Engineer: Which surface does this 65-residue minibinder cover on its target, a DUF6593 domain-containing protein from Agaricaceae?

Target: MYTNNPYAQGGWYNPANPQTINTERSANTHAAQPSILGALPYPFPSTGGPQHLTFHFTYSTTSILNCSVYGPASKKYIEVSTDMNQRPHVTVFRKYDGSVLATIEWQQRPLVEISGVLGRQYVAQWLPLSPNQSCRVMDARGIKYVWTPVGDAIHLHPYNMPPTQQIIKVHRQAGTVTLDMTTEAVQAGLLETALVATVALQSGRNID

Starting binder: MSDEVIDEFIAKLERIMGPQMDPETARSLRRFFEERLPLMLDFFLTFTDEELREFADFLIPVVRQ

A model of the two together, with the target as the first chain:
């Protein structure tokens, strides 16, 4: 029993109001305030300190489907590109050396593949909505995690832990999408899956 | 990825980190990159020594647990 729930649509991203990136429940689903620049009264408690890796998705358009991902040492880790003149649209994640890390093929039911990590499958099989549509479950390396909107961010947390004990946080900061990974997330081998999931969840496209 | 790339990377870290990079830590880092972070290994070879030191300071606690 699915509705026009914003969390049931792909991406949990509102291009009309980027500052409200993942409101869990919005009385104003059409509240388009596109430029509350620096208006949030507090940053999330996220540091770029030694206990986190931080990645910035920087785009030249309004879409994360064509962006550069910068990480530690201000180096470009990944180039994300989508040729809008090609059908179906395919989003390609390329490493700095030009080799392909992952793809998202935007068919009616989108398909994802992450080289050496996730075999080709539907995004809906990889990131299924929970029955009440409040979160998405992700299996990674035999362990279950949950992507949950928390305020204007998305948290990844272990399946049996509350969303406030996140090991990954996706949020908007200074006009970019920022991915923060704890040491626990890195130890669990979640870098590649988190990079691809961030793009899928922030694409604004249906991923079901 | 070839053993040559990871051998070069670990040797570089051993030179940069000195005593912090005991043989057990070096083995743990090698295993970690092979199993958990294989797609980033060749990228780290593009780092300067200071960048690698900062990254190693982050990773050494990770691999020791």
């Amino acid at each position: 029993m699915y509705t026009n729930n914003p969390y049931a649509q792909g991406g949990w991203y509102n291009p009309a109001n980027p500052q409200t990136i993942n409101t869990e429940r919005s009385a104003n689903t059409h509240a388009a305030q596109p430029s509350i620049l620096g208006a949030l009264p507090y940053p999330f408690p996220s540091t770029g300190g030694p206990q986190h890796l931080t990645f910035h998705f920087t785009y030249s358009t309004t879409s994360i489907l064509n962006c550069s991902v910068y990480g530690p040492a201000s180096k470009k880790y990944i180039e994300v590109s989508t040729d809008m003149n090609q059908r179906p649209h395919v989003t390609v994640f390329r490493k700095y050396d030009g080799s392909v890390l992952a793809t998202i093929e935007w068919q009616q039911r989108p398909l994802v593949e992450i080289s050496g990590v996730l075999g080709r499958q539907y995004v809906a099989q990889w990131l299924p909505l929970s029955p009440n549509q409040s979160c998405r479950v992700m299996d990674a390396r035999g362990i279950k995690y949950v992507w949950t909107p928390v305020g204007d961010a998305i948290h990844l947390h272990p399946y049996n832990m509350p969303p406030t004990q996140q090991i990954i946080k996706v949020h908007r900061q200074a006009g970019t999408v920022t991915l923060d990974m704890t040491t626990e997330a890195v130890q669990a081998g979640l870098l590649e899956t988190a990079l691809v999931a961030t793009v899928a969840l922030q694409s604004g496209r249906n991923i079901d | 990825m070839s053993d040559e790339v990871i051998d070069e990377f670990i040797a570089k870290l051993e030179r940069i980190m000195g005593p912090q990079m005991d043989p057990e830590t070096a083995r743990s880092l090698r295993r970690f990159f092979e199993e958990r972070l294989p797609l980033m290994l060749d990228f780290f070879l593009t780092f300067t020594d200071e960048e690698l030191r900062e990254f190693a300071d982050f990773l050494i606690p990770v691999v020791r647990q």

Analyst: It covers a largely hydrophobic patch formed by target L53, Y77, Y96, V186 and L191, bordered by charged K75, K95, R141 and E192. All structures here are modelled, so every effect on binding is a prediction, not a measurement. Each round is compared with the reference, the best design so far.

Engineer: The first round is D42Y/F44W/E51W. Binder D42 and E51 form salt bridges with target K95 and K75 respectively, while F44 grazes target Y77. How does the variant stack up against the start?

Analyst: Behind it in predicted binding. No reliable bound arrangement emerges. Trading two salt bridges for bulky rings may be responsible, but the three substitutions cannot be separated.

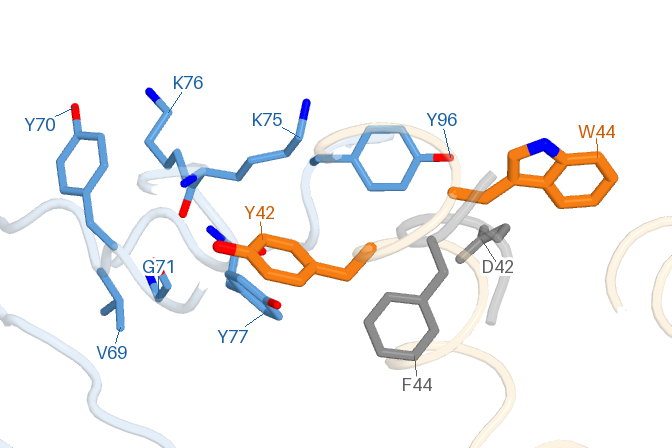
D42Y and F44W overlaid on the earlier pose near target K75, Y77 and Y96, with old side chains gray, new ones orange and target residues blue. Throughout, dashed lines are the polar contacts of just the one model drawn; the text goes by what most predictions agree on, which may be fewer bonds.

Engineer: F43D replaces a ring resting against target K75, K76, Y77 and Y96. Is affinity enhanced?

Analyst: No, it is predicted to diminish, and the binder's placement becomes uncertain. Despite the nearby lysines, aspartate probably cannot replace a broad nonpolar surface, and burying its charge would be costly.

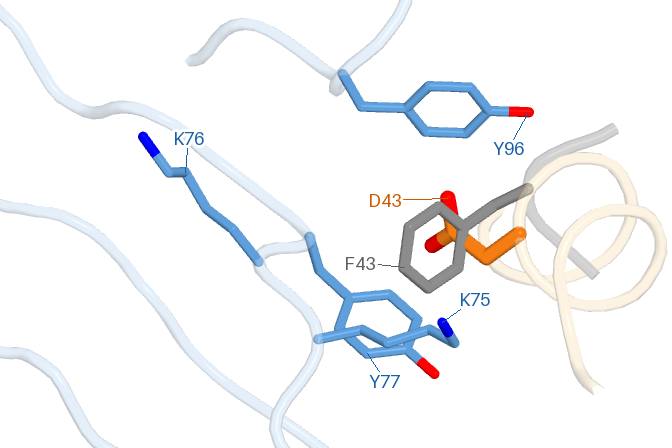
F43D beside target K75, K76, Y77 and Y96.

Engineer: L39S changes a helix 3 leucine that touches target L101 and E192 and has a backbone hydrogen bond to K95. What is the expected affinity change?

Analyst: An increase, making this the reference. Serine hydrogen-bonds to target Y77 and E192, and binder M40 gains contact with target F55 and P72. A small hydroxyl-bearing side chain seems to satisfy this polar spot while letting its neighbor settle in.

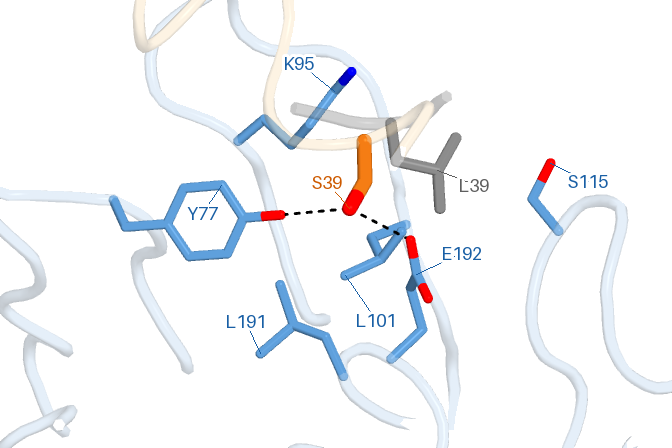
L39S among target Y77, K95, L101 and E192.

Engineer: In M1S/L37M, binder M1 has no lasting target contact, and loop residue L37 leans on target L191. Does the pair sacrifice binding strength?

Analyst: No, predicted strength improves, and both are carried forward. M37 still meets L191, and binder S39 adds a backbone hydrogen bond to target E192. Flexible methionine may fit the loop better, though neither substitution is tested alone.

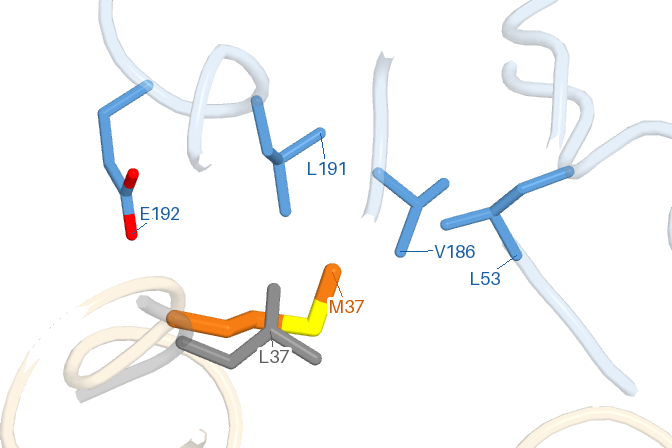
L37M near target V186, L191 and E192.

Engineer: F32L replaces a helix 2 ring lying against target V186. How does it compare with the reference?

Analyst: It is predicted to fall behind. Leucine touches target Q187 instead, and binder M37 shifts from target L191 to V186. The smaller side chain may unsettle neighboring packing in this design.

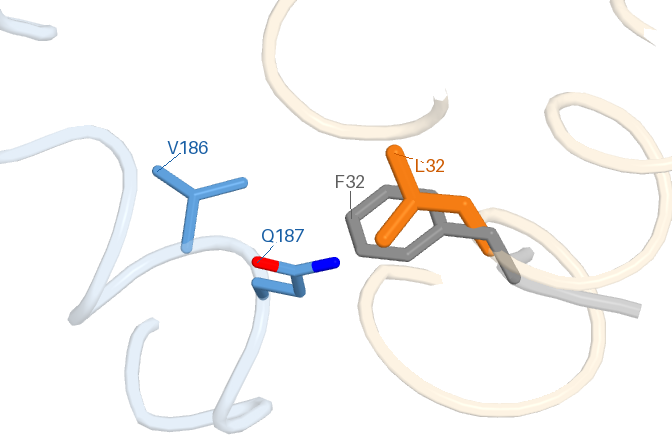
F32L beside target V186 and Q187.

Engineer: Next is D42N/F58V. Binder D42 pairs with target K95, and F58, in helix 4, covers target Q51, H52, L53 and T183. Does the variant show enhanced affinity?

Analyst: No, computed affinity is greatly diminished. Asparagine loses the salt bridge and only brushes target Y96, valine keeps just L53, and binder S39 loses some hydrogen bonding. Valine is probably too small to fill the ring's space, although D42N may share the cost.

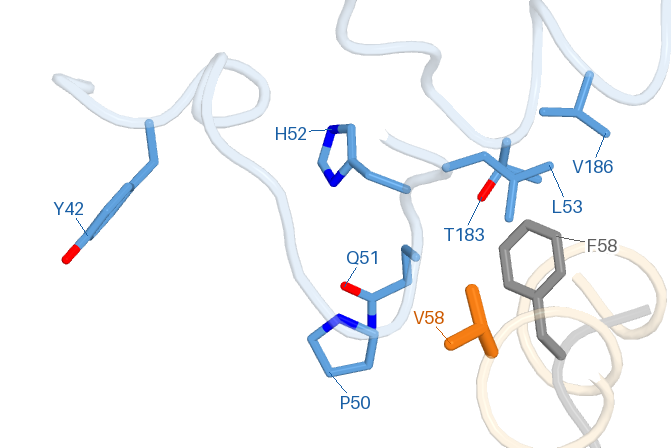
F58V near target Q51, H52, L53 and T183.

Engineer: M37E/F43L/F58M changes the methionine on target L191, the ring on target P72 and K75 through Y77, and the ring beside target L53. What happens to expected affinity?

Analyst: It drops steeply, with no dependable bound structure to inspect. Placing a charge against a hydrophobic patch while removing two aromatic rings plausibly undermines packing across the interface.

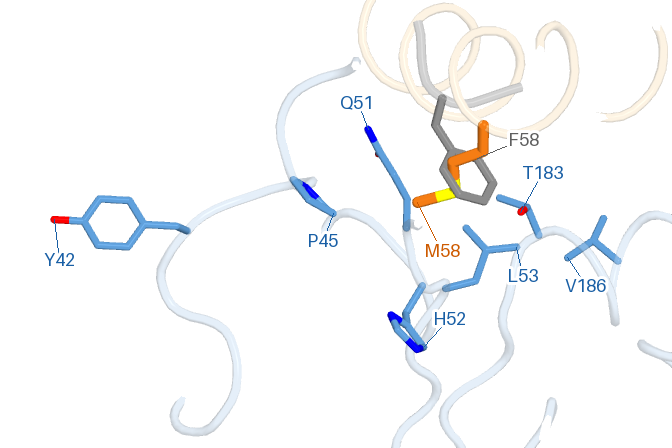
F58M beside target H52, L53, T183 and V186.

Engineer: E35D shortens a helix 2 residue that has a backbone hydrogen bond to target R141. Does it cost binding strength?

Analyst: No, modelled strength is preserved, and the reference keeps E35. Aspartate makes the same bond, which presumably depends little on side-chain length.

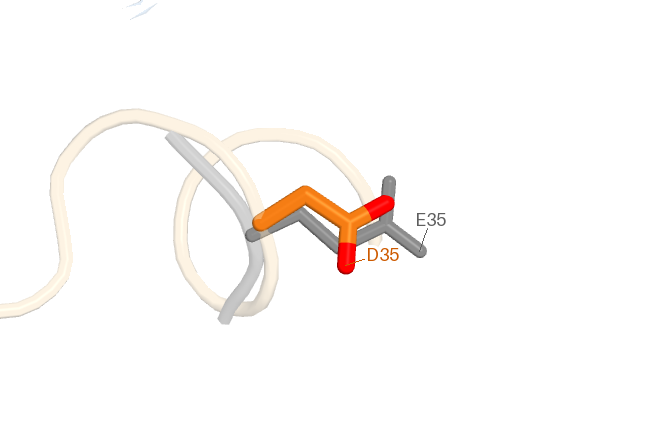
E35D, with no target residue close enough to draw.

Engineer: In D42T/A56G/P61A, binder D42 pairs with target K95 but also sits near negatively charged D97. Binder A56 and P61, in helix 4, make no stable contact. Where does this variant stand?

Analyst: Ahead in predicted binding, so all three enter the reference. T42 hydrogen-bonds to target Y96, A61 skims target T183, and binder Q65 bonds to the T183 backbone. Binder M37 and V62 also reach target V186. Relief of charge repulsion could help, as could removing a proline from a helix, but the credit cannot be divided.

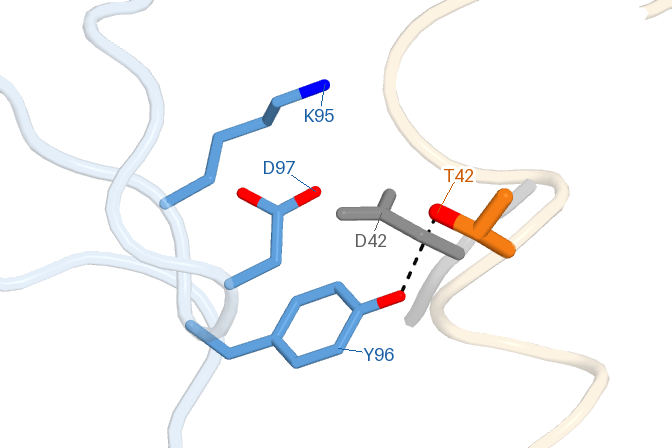
D42T beside target K95, Y96 and D97.

Engineer: Q20A trims a loop residue with no persistent target contact. Is affinity enhanced over the reference?

Analyst: No, it is predicted to be comparable, and Q20 stays. Alanine also remains clear of the target. Binder S39 regains a backbone bond to target E192, lost in the previous round, without evident benefit.

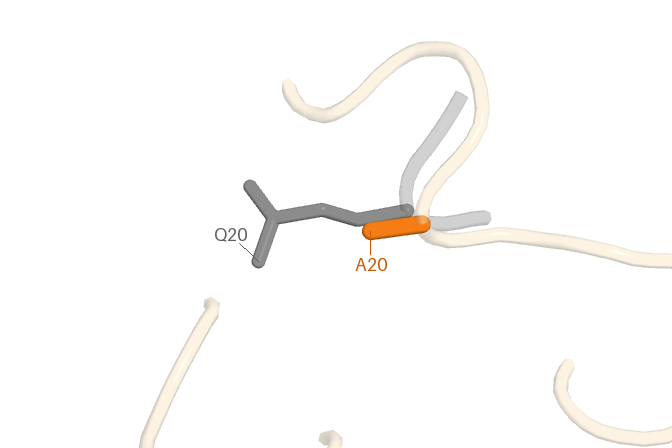
Q20A, with no target residue within drawing range.

Engineer: Now R36E/S39F/M40Y. Binder R36 lies against target R141, a like charge, and bonds to the Q187 backbone. S39 bonds to target Y77 and E192, and M40 nestles against target F55, Y77 and L191. What affinity change is expected?

Analyst: A large decrease. E36 gains a salt bridge to R141, but F39 lacks serine's hydrogen bonds and Y40 misses target F55. The bulkier rings likely fit poorly, and the new charge pair does not rescue the combination.

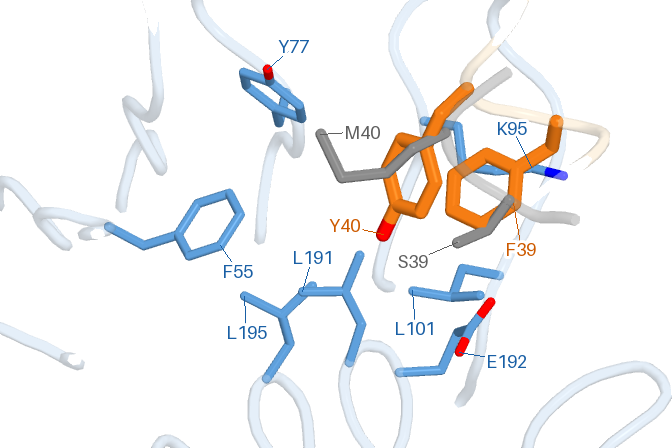
S39F and M40Y among target F55, Y77, L191 and E192.

Engineer: T42V/V62T exchanges residue types between two sites. Binder T42 hydrogen-bonds to target Y96, and V62 sits against target T183, V186 and Q187. Is binding strength sacrificed?

Analyst: Yes, heavily, in the prediction. V42 retains the backbone bond to Y96 but loses the side-chain one, and T62 loses contact with T183. Since these residues are similar in shape, misplaced polarity at either or both sites is the likely cause.

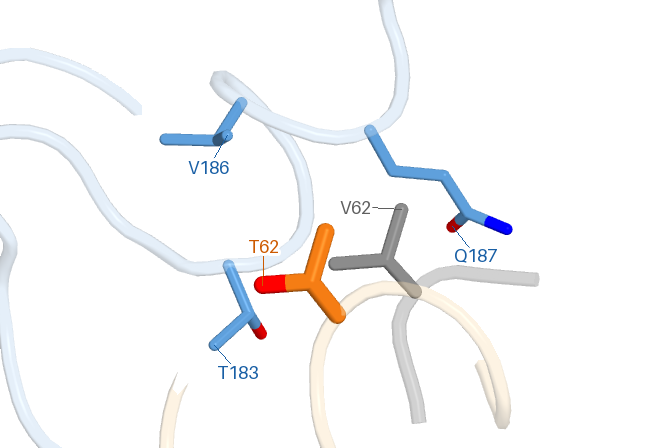
V62T beside target T183, V186 and Q187.

Engineer: I10V/L41V/D57K alters residues in helices 1, 3 and 4, none steadily touching the target. How does it stack up?

Analyst: Roughly level in predicted binding, so the reference stands. The replacements also stay off the interface, which probably explains the tolerance.

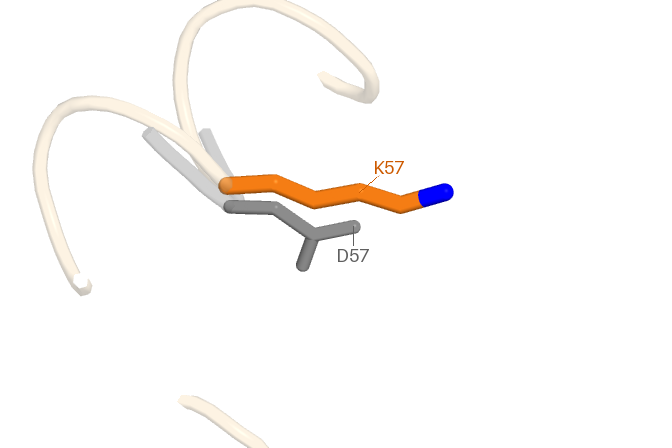
D57K, with no target residue near enough to show.

Engineer: F58H changes the ring spanning target Q51, H52, L53, T183 and V186. Does affinity improve?

Analyst: No, predicted affinity falls sharply, and no trustworthy binding arrangement appears. This single substitution suggests that a ring alone is insufficient: histidine is smaller and more polar, and the site seems to need phenylalanine's hydrophobic face.

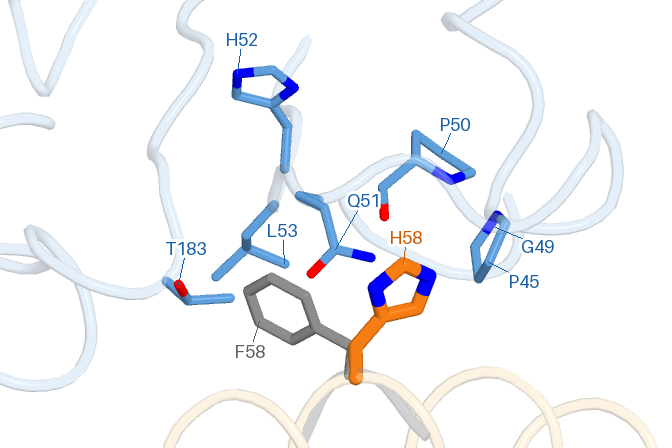
F58H overlaid on the earlier pose near target Q51, H52, L53 and T183.

Engineer: F32L/E35D combines two earlier substitutions. Binder F32 now touches target V186 and Q187, and E35 has its backbone bond to target R141. What change in affinity is expected?

Analyst: None to speak of, and neither is kept. L32 makes only glancing contact, while D35 adds a salt bridge to R141. That may offset weaker packing, but the reference has changed since F32L was tried alone, so compensation is uncertain.

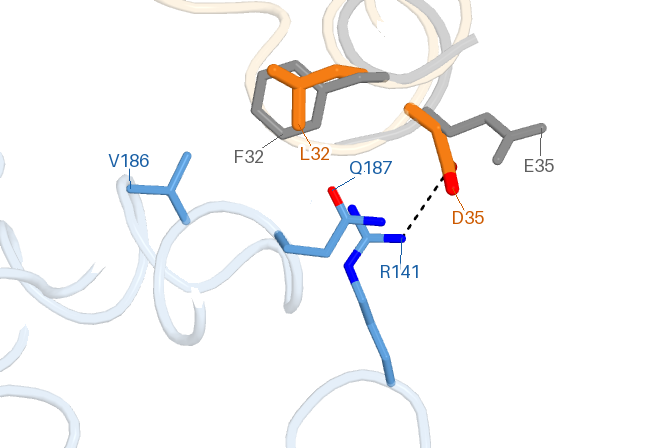
F32L and E35D near target R141, V186 and Q187.

Engineer: F32L/S39T/E51L changes that same ring, the serine bonded to target Y77 and E192, and the glutamate paired with target K75. Does it give up binding strength?

Analyst: Yes, the predicted loss is large. T39 bonds to E192 but no longer to Y77, and L51 trades its salt bridge for contact with target P72. L32 keeps only Q187, while binder M37 leaves target V186 and L191. Threonine's extra methyl may displace this region, though the other substitutions could also contribute.

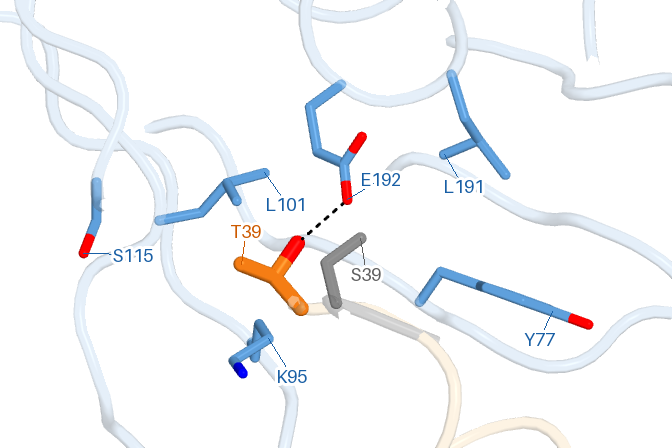
S39T among target Y77, K95, L101 and E192.

Engineer: Which design comes out best overall?

Analyst: The one carrying M1S/L37M/S39 from L39S, together with D42T/A56G/P61A. Its predicted binding is far better than the start's, and its interface is modelled with confidence.

Final binder: SSDEVIDEFIAKLERIMGPQMDPETARSLRRFFEERMPSMLTFFLTFTDEELREFGDFLIAVVRQ

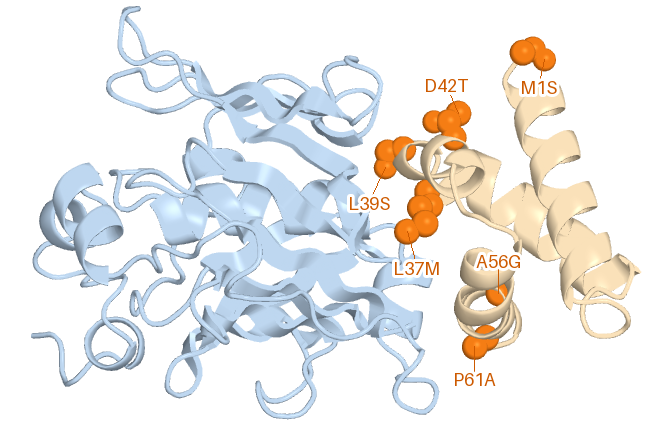
The final complex, with the target pale blue, the binder pale orange and side chains that differ from the start as orange spheres.

Engineer: What does this target want from a binder?

Analyst: The predictions favor phenylalanine at binder 43, against target Y77 and Y96, and at 58, against target L53 and V186. They also favor a small serine at 39, bonding to target Y77 and E192. Single substitutions support all three, and more tentatively phenylalanine at 32.

Combined substitutions point to methionines at binder 37 and 40 over target L191, threonine at 42 bonding to target Y96, glutamate at 51 facing target K75, and nonpolar valine at 62. The predictions argue against shrinking or polarizing the rings at 43 and 58 and, less directly, against added bulk at 39 and 40 or a charge at 37.